# Designing a minibinder against the fluoride channel FluC

A surface made mostly of hydrophobic helices poses a chemical problem. Nonpolar side chains offer area to bury but little directionality, while the polar groups among them need partners if they are covered. A binder has to satisfy both. Our target is the fluoride-specific ion channel FluC from Oceanobacillus, and the binder is a helical protein of 81 residues.

Target sequence: MFFVGAGGAVGALLRYIISEYMKPLKAEKGIIFPVATWIINVSGSLLLGVLYGLDLPFELWLLLGVGFCGGYTTFSTFGKEVIDLLLDNKWLAAFWYISTSALLSIAAAWAGIHSVFIFS

Starting binder: QKGEVLAESQLDDAKDSVTEIAKEKGNEKAGKKAIKEIDKFIDDFIKNGSDENLVVFSHPIALVASAFFLAKEFLKDKASQ

Computed backbone of the complex, before any changes:
């Protein structure tokens, strides 16, 4: 449990930094699509796949795979953004946000696992 | 197994997220219904999944779970207004 908590704290910090960096870019471009959360969650899935493919000792899996990636990725922000889009009648944006997030996360995790097989 | 520990953690986080959003939006009933549906899905997914499949699909399933079931209940409430 200590490894998951410590990893989670570091992951959440990085998520916050990326989100704050991207706020001015989204506002400047007038974009309604939640790009920051989208990139964070997809990149988190890629890293998760790579970590699994590396066949880490279980303690490192708890620290990096479960802890860090869990803190880095976010479900509450994702869910809130989806609900806000739907309540604001942005149906197409919500559909593409959910669909691409799920599909890219699957592809990223799969690619992460198999990239390790290719290079090892 | 690595995949099982990951899936349990991610789906618990998704349920916590649903609770938080439902409370924030003032519709805790929708949150409770969504969590019940997620719980059913978790048992089937984890029990039947291979370790690699649990790793590949846990995150996207948690994402969908965190949004889809709650959105369904919110839209039903909006349609009934």

All structures and effects below come from computational prediction, with no binding measured. Substitutions are always in the binder, and each mutant is built on and compared with the best design so far, called the current lead.

## 1. A62S, L63R and A71Q

Binder Ala62 rests on target Phe75, Leu63 on target Asn41, Phe75, Phe78 and Ser101, and Ala71 grazes target Ile83 and Leu86. The mutant ranks worse.

Gln71 reaches Leu86, but Ser62 hardly meets Phe75 and Arg63 keeps only the two phenylalanines. Binder Gln10 and Asp13 also lose Phe75. Adding polarity around this aromatic patch probably weakens its packing.

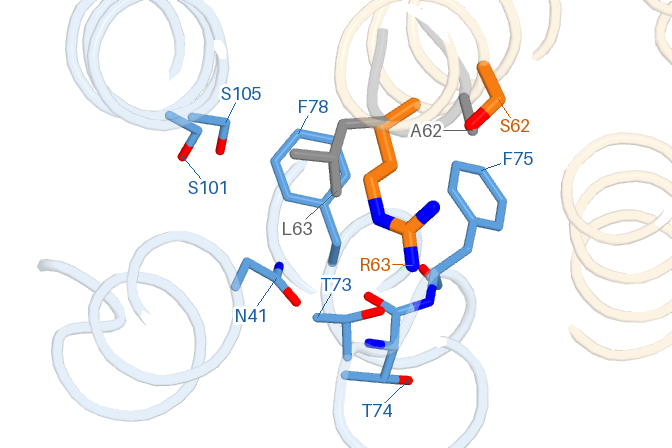
L63R and A62S near target Phe75 and Phe78, with old side chains gray, new ones orange and target residues blue. Only one of the repeated predictions is pictured each time, with dashes for its possible hydrogen bonds; a bond that most other predictions lack is treated as absent in the text.

## 2. I21V and L63E

Binder Ile21 lies against target Ser76, Gly79 and Lys80, while Leu63 sits between aromatic and polar groups. The ranking is essentially unchanged.

Val21 loses Gly79. Glu63 keeps both phenylalanines and hydrogen-bonds to target Asn41 and Ser101, while binder His59 and Ser66 lose hydrogen bonds. Gains and losses may cancel.

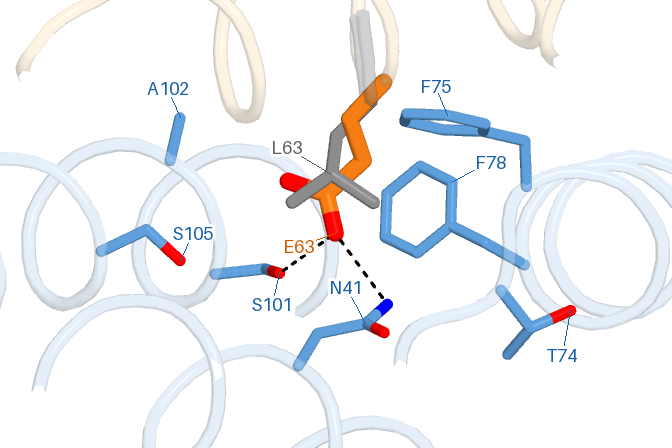
L63E among target Asn41, Phe75, Phe78 and Ser101.

## 3. V56I and L63E

The same change at Leu63 now accompanies one at binder Val56, which touches target Ile106. Predicted affinity again stays about level.

Ile56 extends to target Ala109, Trp110 and Ile113, and Glu63 makes the same exchange of hydrogen bonds. Extra contacts evidently need not improve a design.

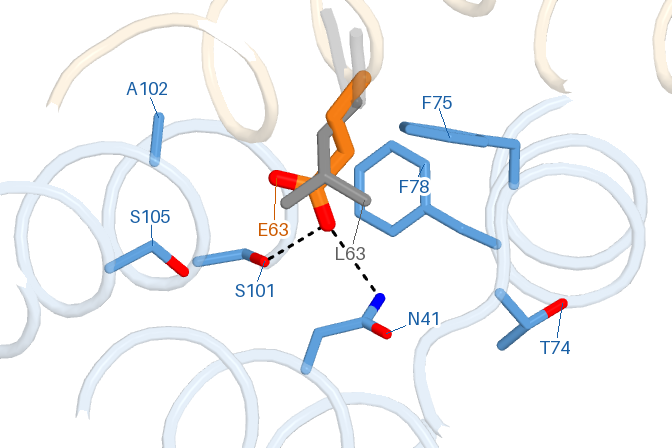
L63E with target Asn41, Phe78 and Ser101.

## 4. E20Q, E52D and P60K

Binder Glu20 skims target Ser76, and Glu52 skims target Tyr52, Trp110, Ile113 and His114. Pro60 nestles against target Ala102, Ser105 and Ile106. Predicted affinity is lower.

Gln20 remains peripheral, Asp52 hydrogen-bonds to Tyr52, and Lys60 keeps proline's partners while hydrogen-bonding to Ser105. However, binder His59 and Leu63 lose target Asn41. A long, charged residue may crowd this region, although its effect is not isolated.

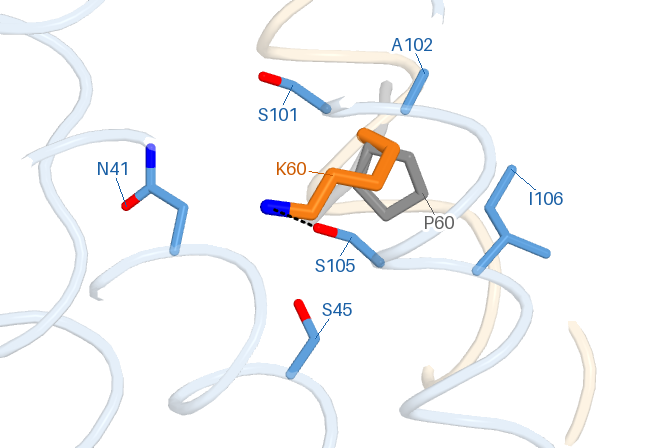
P60K beside target Ala102, Ser105 and Ile106.

## 5. V55I and F74M

Binder Val55 contacts target Tyr52 and Trp61, and Phe74 contacts target Ile83. This mutant ranks about the same.

Ile55 adds target Ile113, and Met74 keeps Ile83. Both substitutions preserve nonpolar character, which probably explains why they are tolerated.

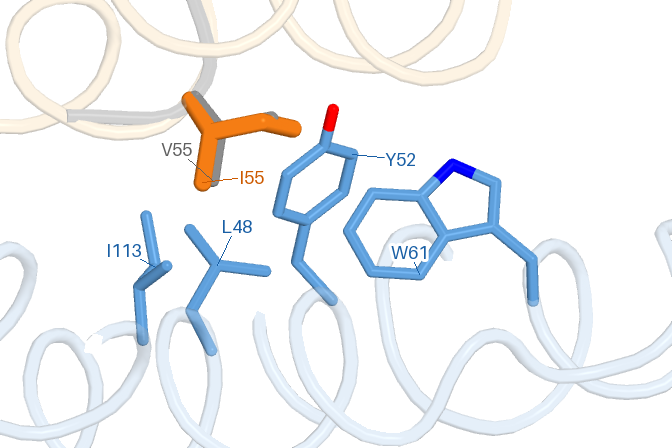
V55I near target Tyr52, Trp61 and Ile113.

## 6. Q1L, I21V and P60L

Binder Gln1 brushes target Phe58, Ile21 spans target Ser76, Gly79 and Lys80, and Pro60 meets target Ala102, Ser105 and Ile106. The combination ranks worse.

Leu1 stays marginal, Val21 keeps only Lys80, and Leu60 only Ile106. Despite some gains elsewhere, three residues of the binder's first helix lose target Phe75. Both mutants replacing Pro60 fare worse, suggesting that its compact ring suits the site.

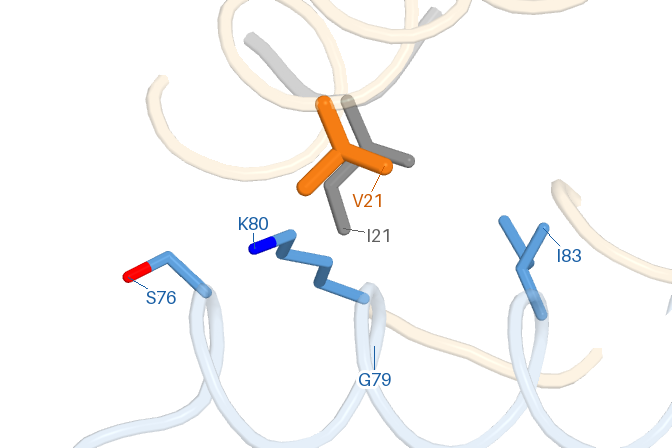
I21V facing target Ser76, Gly79 and Lys80.

## 7. K2L and D13E

Binder Lys2 lies along target Tyr52, Phe58 and Trp61, forms a salt bridge with Asp55, and hydrogen-bonds to the Leu56 backbone. Binder Asp13 touches target Phe75. There is little change in predicted affinity.

Glu13 keeps Phe75. Leu2 gives up the salt bridge and the Leu56 bond but retains all three aromatics and a main-chain hydrogen bond to Trp61. Lysine's charge thus appears dispensable here.

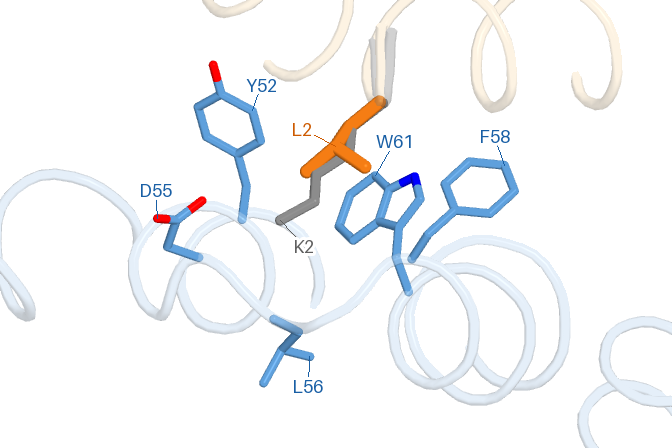
K2L with target Tyr52, Asp55, Phe58 and Trp61.

## 8. E24I and H59Q

Binder Glu24 pairs with target Lys80. His59 contacts target Asn41, Thr73 and Phe75 and hydrogen-bonds to Ser45. The mutant ranks level with the current lead.

Ile24 has no stable partner. Gln59 keeps the Ser45 bond and adds one to the Asn41 backbone. Glutamine seems a workable substitute for histidine, and the lost salt bridge is either minor or compensated.

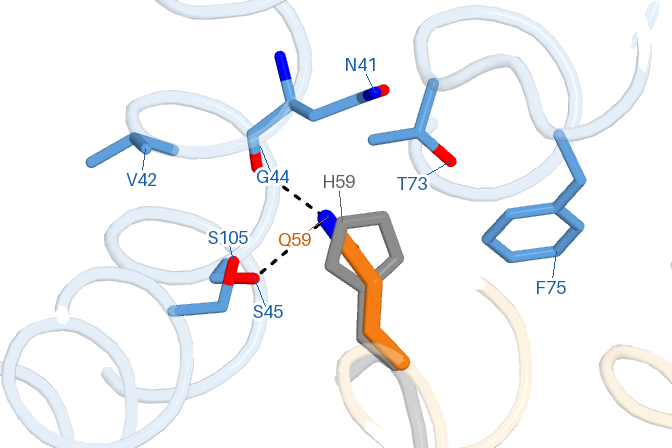
H59Q among target Asn41, Ser45, Thr73 and Phe75.

## 9. S66V and F74M

Binder Ser66 touches target Phe75 and hydrogen-bonds to its backbone, while Phe74 rests on target Ile83. Predicted affinity is higher, and this mutant becomes the current lead.

Met74 keeps Ile83, but binder Val66 only grazes target Phe75 and Gly79. Binder Ala14, Val56 and Ala67 gain target Phe75, Ala109 and Ile98 respectively, while His59 loses its bond to target Ser45. Since F74M appeared in an unchanged mutant, S66V is the likelier cause, perhaps by letting the helices settle differently.

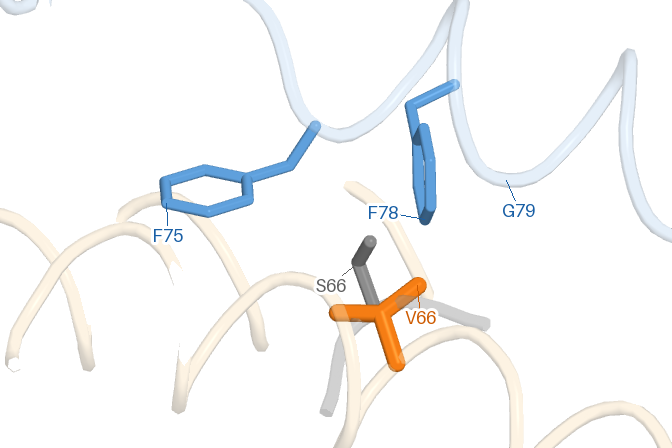
S66V near target Phe75, Phe78 and Gly79.

## 10. S9F and V66I

Binder Ser9 scarcely reaches target Val66, and the binder's own Val66 sits loosely by target Phe75 and Gly79. The mutant ranks better, so both substitutions are carried forward.

Phe9 now covers target Val4 and Val66, and Ile66 packs against Phe75. Each larger hydrophobe plausibly fills a gap, though their shares cannot be separated.

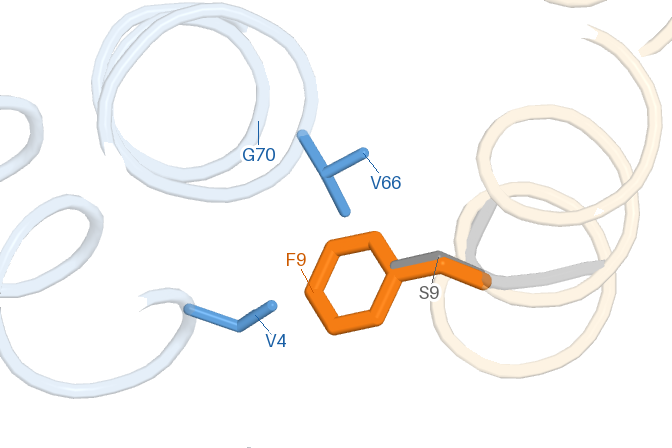
S9F beside target Val4, Val66 and Gly70.

## 11. S17R and F57L

Binder Ser17 touches target Phe75 and Ser76, hydrogen-bonding to the latter's backbone. Phe57 leans on target Ile106. Predicted affinity is much lower.

Leu57 keeps Ile106, and Arg17 keeps both neighbours but loses the hydrogen bond. Arginine may be too bulky where serine approaches the target backbone, and it brings positive charge toward the region of target Lys80.

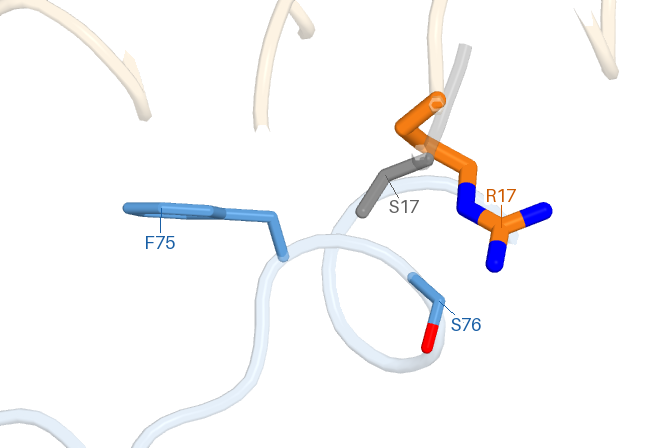
S17R against target Phe75 and Ser76.

## 12. Q1R and F57L

Binder Gln1 has only a glancing contact with target Phe58, and Phe57 sits on target Ile106. This pair ranks worse.

Arg1 has no persistent partner and Leu57 still touches Ile106, so the contacts explain little. F57L is common to this mutant and the previous one, hinting that the ring matters and that S17R added to the larger drop.

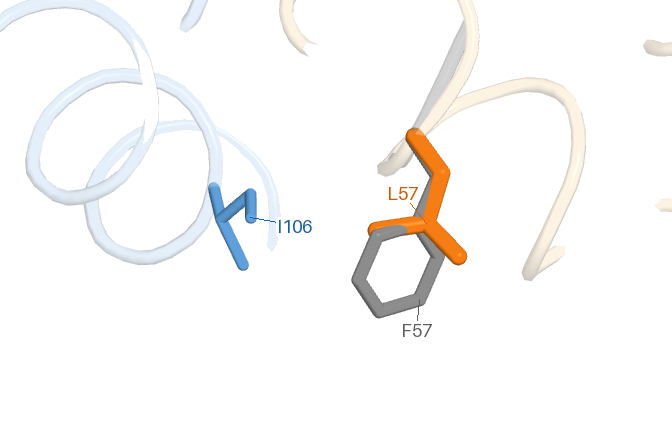
F57L next to target Ile106.

## 13. K2V and A67I

Binder Lys2 has its aromatic and polar contacts around target Trp61 and Asp55, and Ala67 fits against target Val82 and Ile98. The mutant ranks far worse.

Val2 loses the same polar contacts that Leu2 lost without evident harm. Ile67 trades Ile98 for target Phe78, and binder Leu75 loses target Trp91. Bulk at position 67 may displace the helix, though valine's poor helix propensity could also contribute.

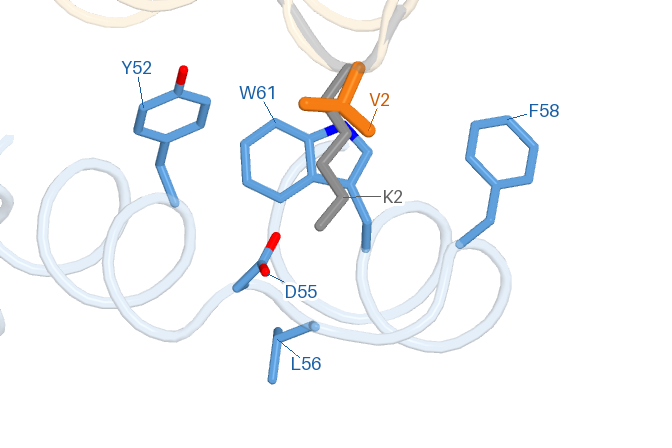
K2V near target Tyr52, Asp55, Phe58 and Trp61.

## 14. K2E, F57I and L63H

Binder Lys2 pairs with target Asp55, Phe57 contacts target Ile106, and Leu63 meets target Phe75, Phe78 and Ser101. The result is a lower predicted affinity.

Glu2 puts like charge beside Asp55, and Ile57 loses steady contact with the target. His63 keeps the phenylalanines, swaps Ser101 for Asn41 and hydrogen-bonds to the target Thr74 backbone. Repulsion and lost packing may outweigh that bond.

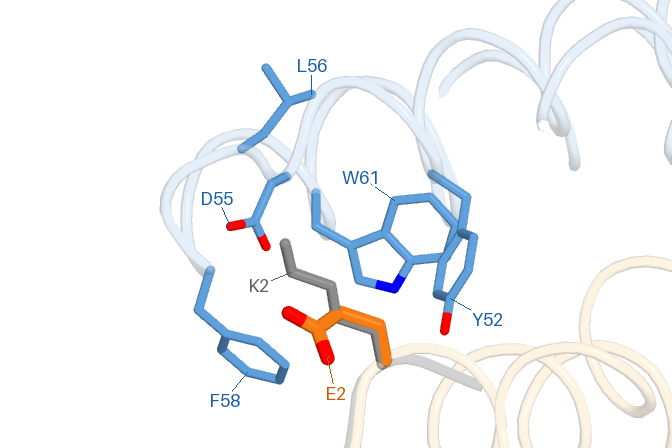
K2E with target Asp55, Phe58 and Trp61.

## 15. V5A, L6Y and A14L

Binder Val5 touches target Phe58, Leu6 sits among target Leu48, Trp61 and Val66, and Ala14 touches target Phe75. The mutant ranks worse than the current lead.

Ala5 and Leu14 keep their partners, but Tyr6 loses Trp61. Its large, polar-tipped ring may fit this hydrophobic cluster poorly, although the other substitutions could share the cost.

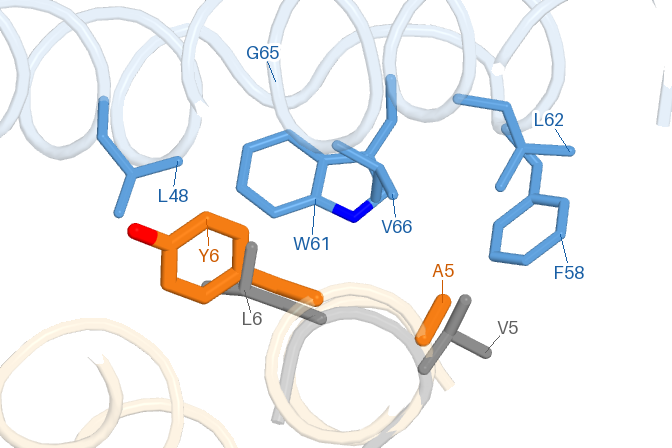
L6Y and V5A near target Leu48, Phe58, Trp61 and Val66.

## 16. L6V and E52Q

Binder Leu6 contacts target Leu48, Trp61 and Val66. Glu52, in the current lead, touches target Ile113 and hydrogen-bonds to His114. Predicted affinity hardly moves.

Binder Val6 retains all three partners, while Gln52 exchanges the His114 bond for contact with target Tyr52. A smaller aliphatic residue apparently suffices at position 6.

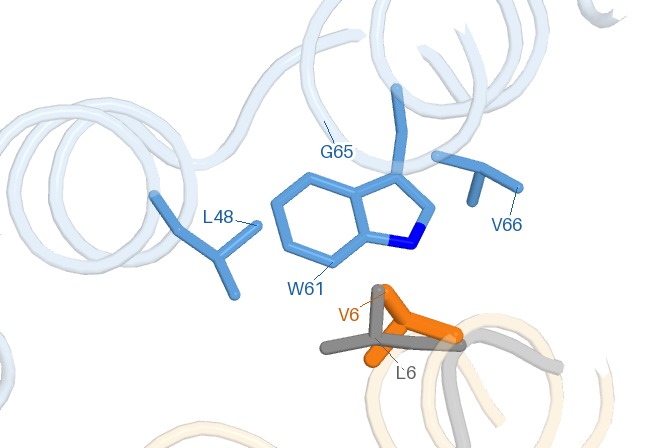
L6V among target Leu48, Trp61 and Val66.

## 17. D13L, V55I and A62L

Binder Asp13 and Ala62 both touch target Phe75, and Val55 contacts target Leu48, Tyr52 and Trp61. This mutant ranks better and becomes the current lead.

Leu13 and Leu62 keep Phe75, with Leu13 also reaching target Gly70, and Ile55 adds target Ile113. V55I brought no evident gain alongside F74M, so the likelier explanation is that the leucines give Phe75 a more nonpolar setting, with one less charge to desolvate.

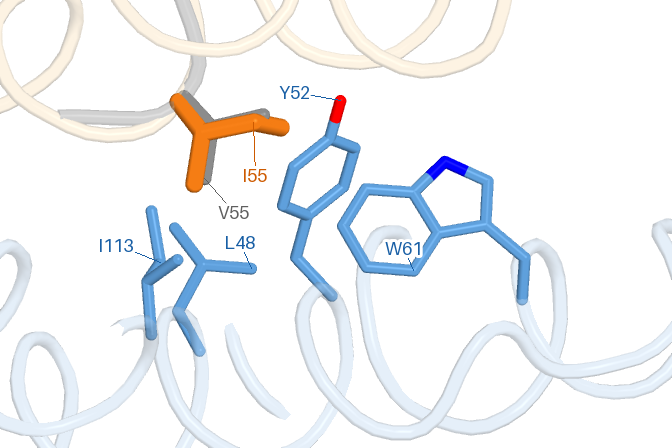
V55I with target Leu48, Tyr52, Trp61 and Ile113.

## What the target asks of a binder

The best design overall is mutant 17, which carries S9F, D13L, V55I, A62L, S66I and F74M. It ranks far better than the starting binder, and its interface is predicted with confidence.

Final binder: QKGEVLAEFQLDLAKDSVTEIAKEKGNEKAGKKAIKEIDKFIDDFIKNGSDENLIVFSHPILLVAIAFFLAKEMLKDKASQ

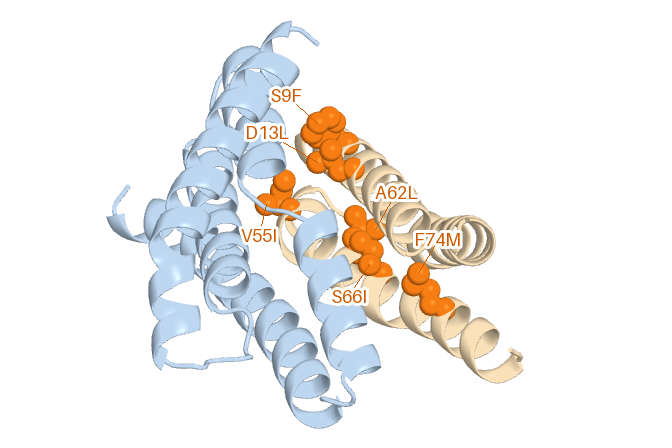
The final complex, with the target pale blue, the binder pale orange and side chains that differ from the start shown as orange spheres.

The predictions favor a hydrophobic enclosure around target Phe75, built from binder Leu13, Leu62, Leu63 and Ile66. They also favor aliphatic residues at binder positions 6 and 55 against target Leu48 and Trp61, Phe9 over target Val4 and Val66, and Phe57 on target Ile106. Either phenylalanine or methionine serves at binder position 74.

Close approaches seem to suit compact binder residues: Ser17 at the target Ser76 backbone, Pro60 by target Ala102, and Ala67 by target Ile98. Polar contacts look more negotiable, since mutants lacking the salt bridge of binder Lys2 or Glu24 hold their rank, as do those with Gln59 or Glu63.

Because every mutant combines substitutions, the cautions remain inferences. The predictions argue against bulk at binder positions 17, 60 and 67, tyrosine at 6, arginine at 63, removing the ring at 57, and placing a negative charge beside target Asp55.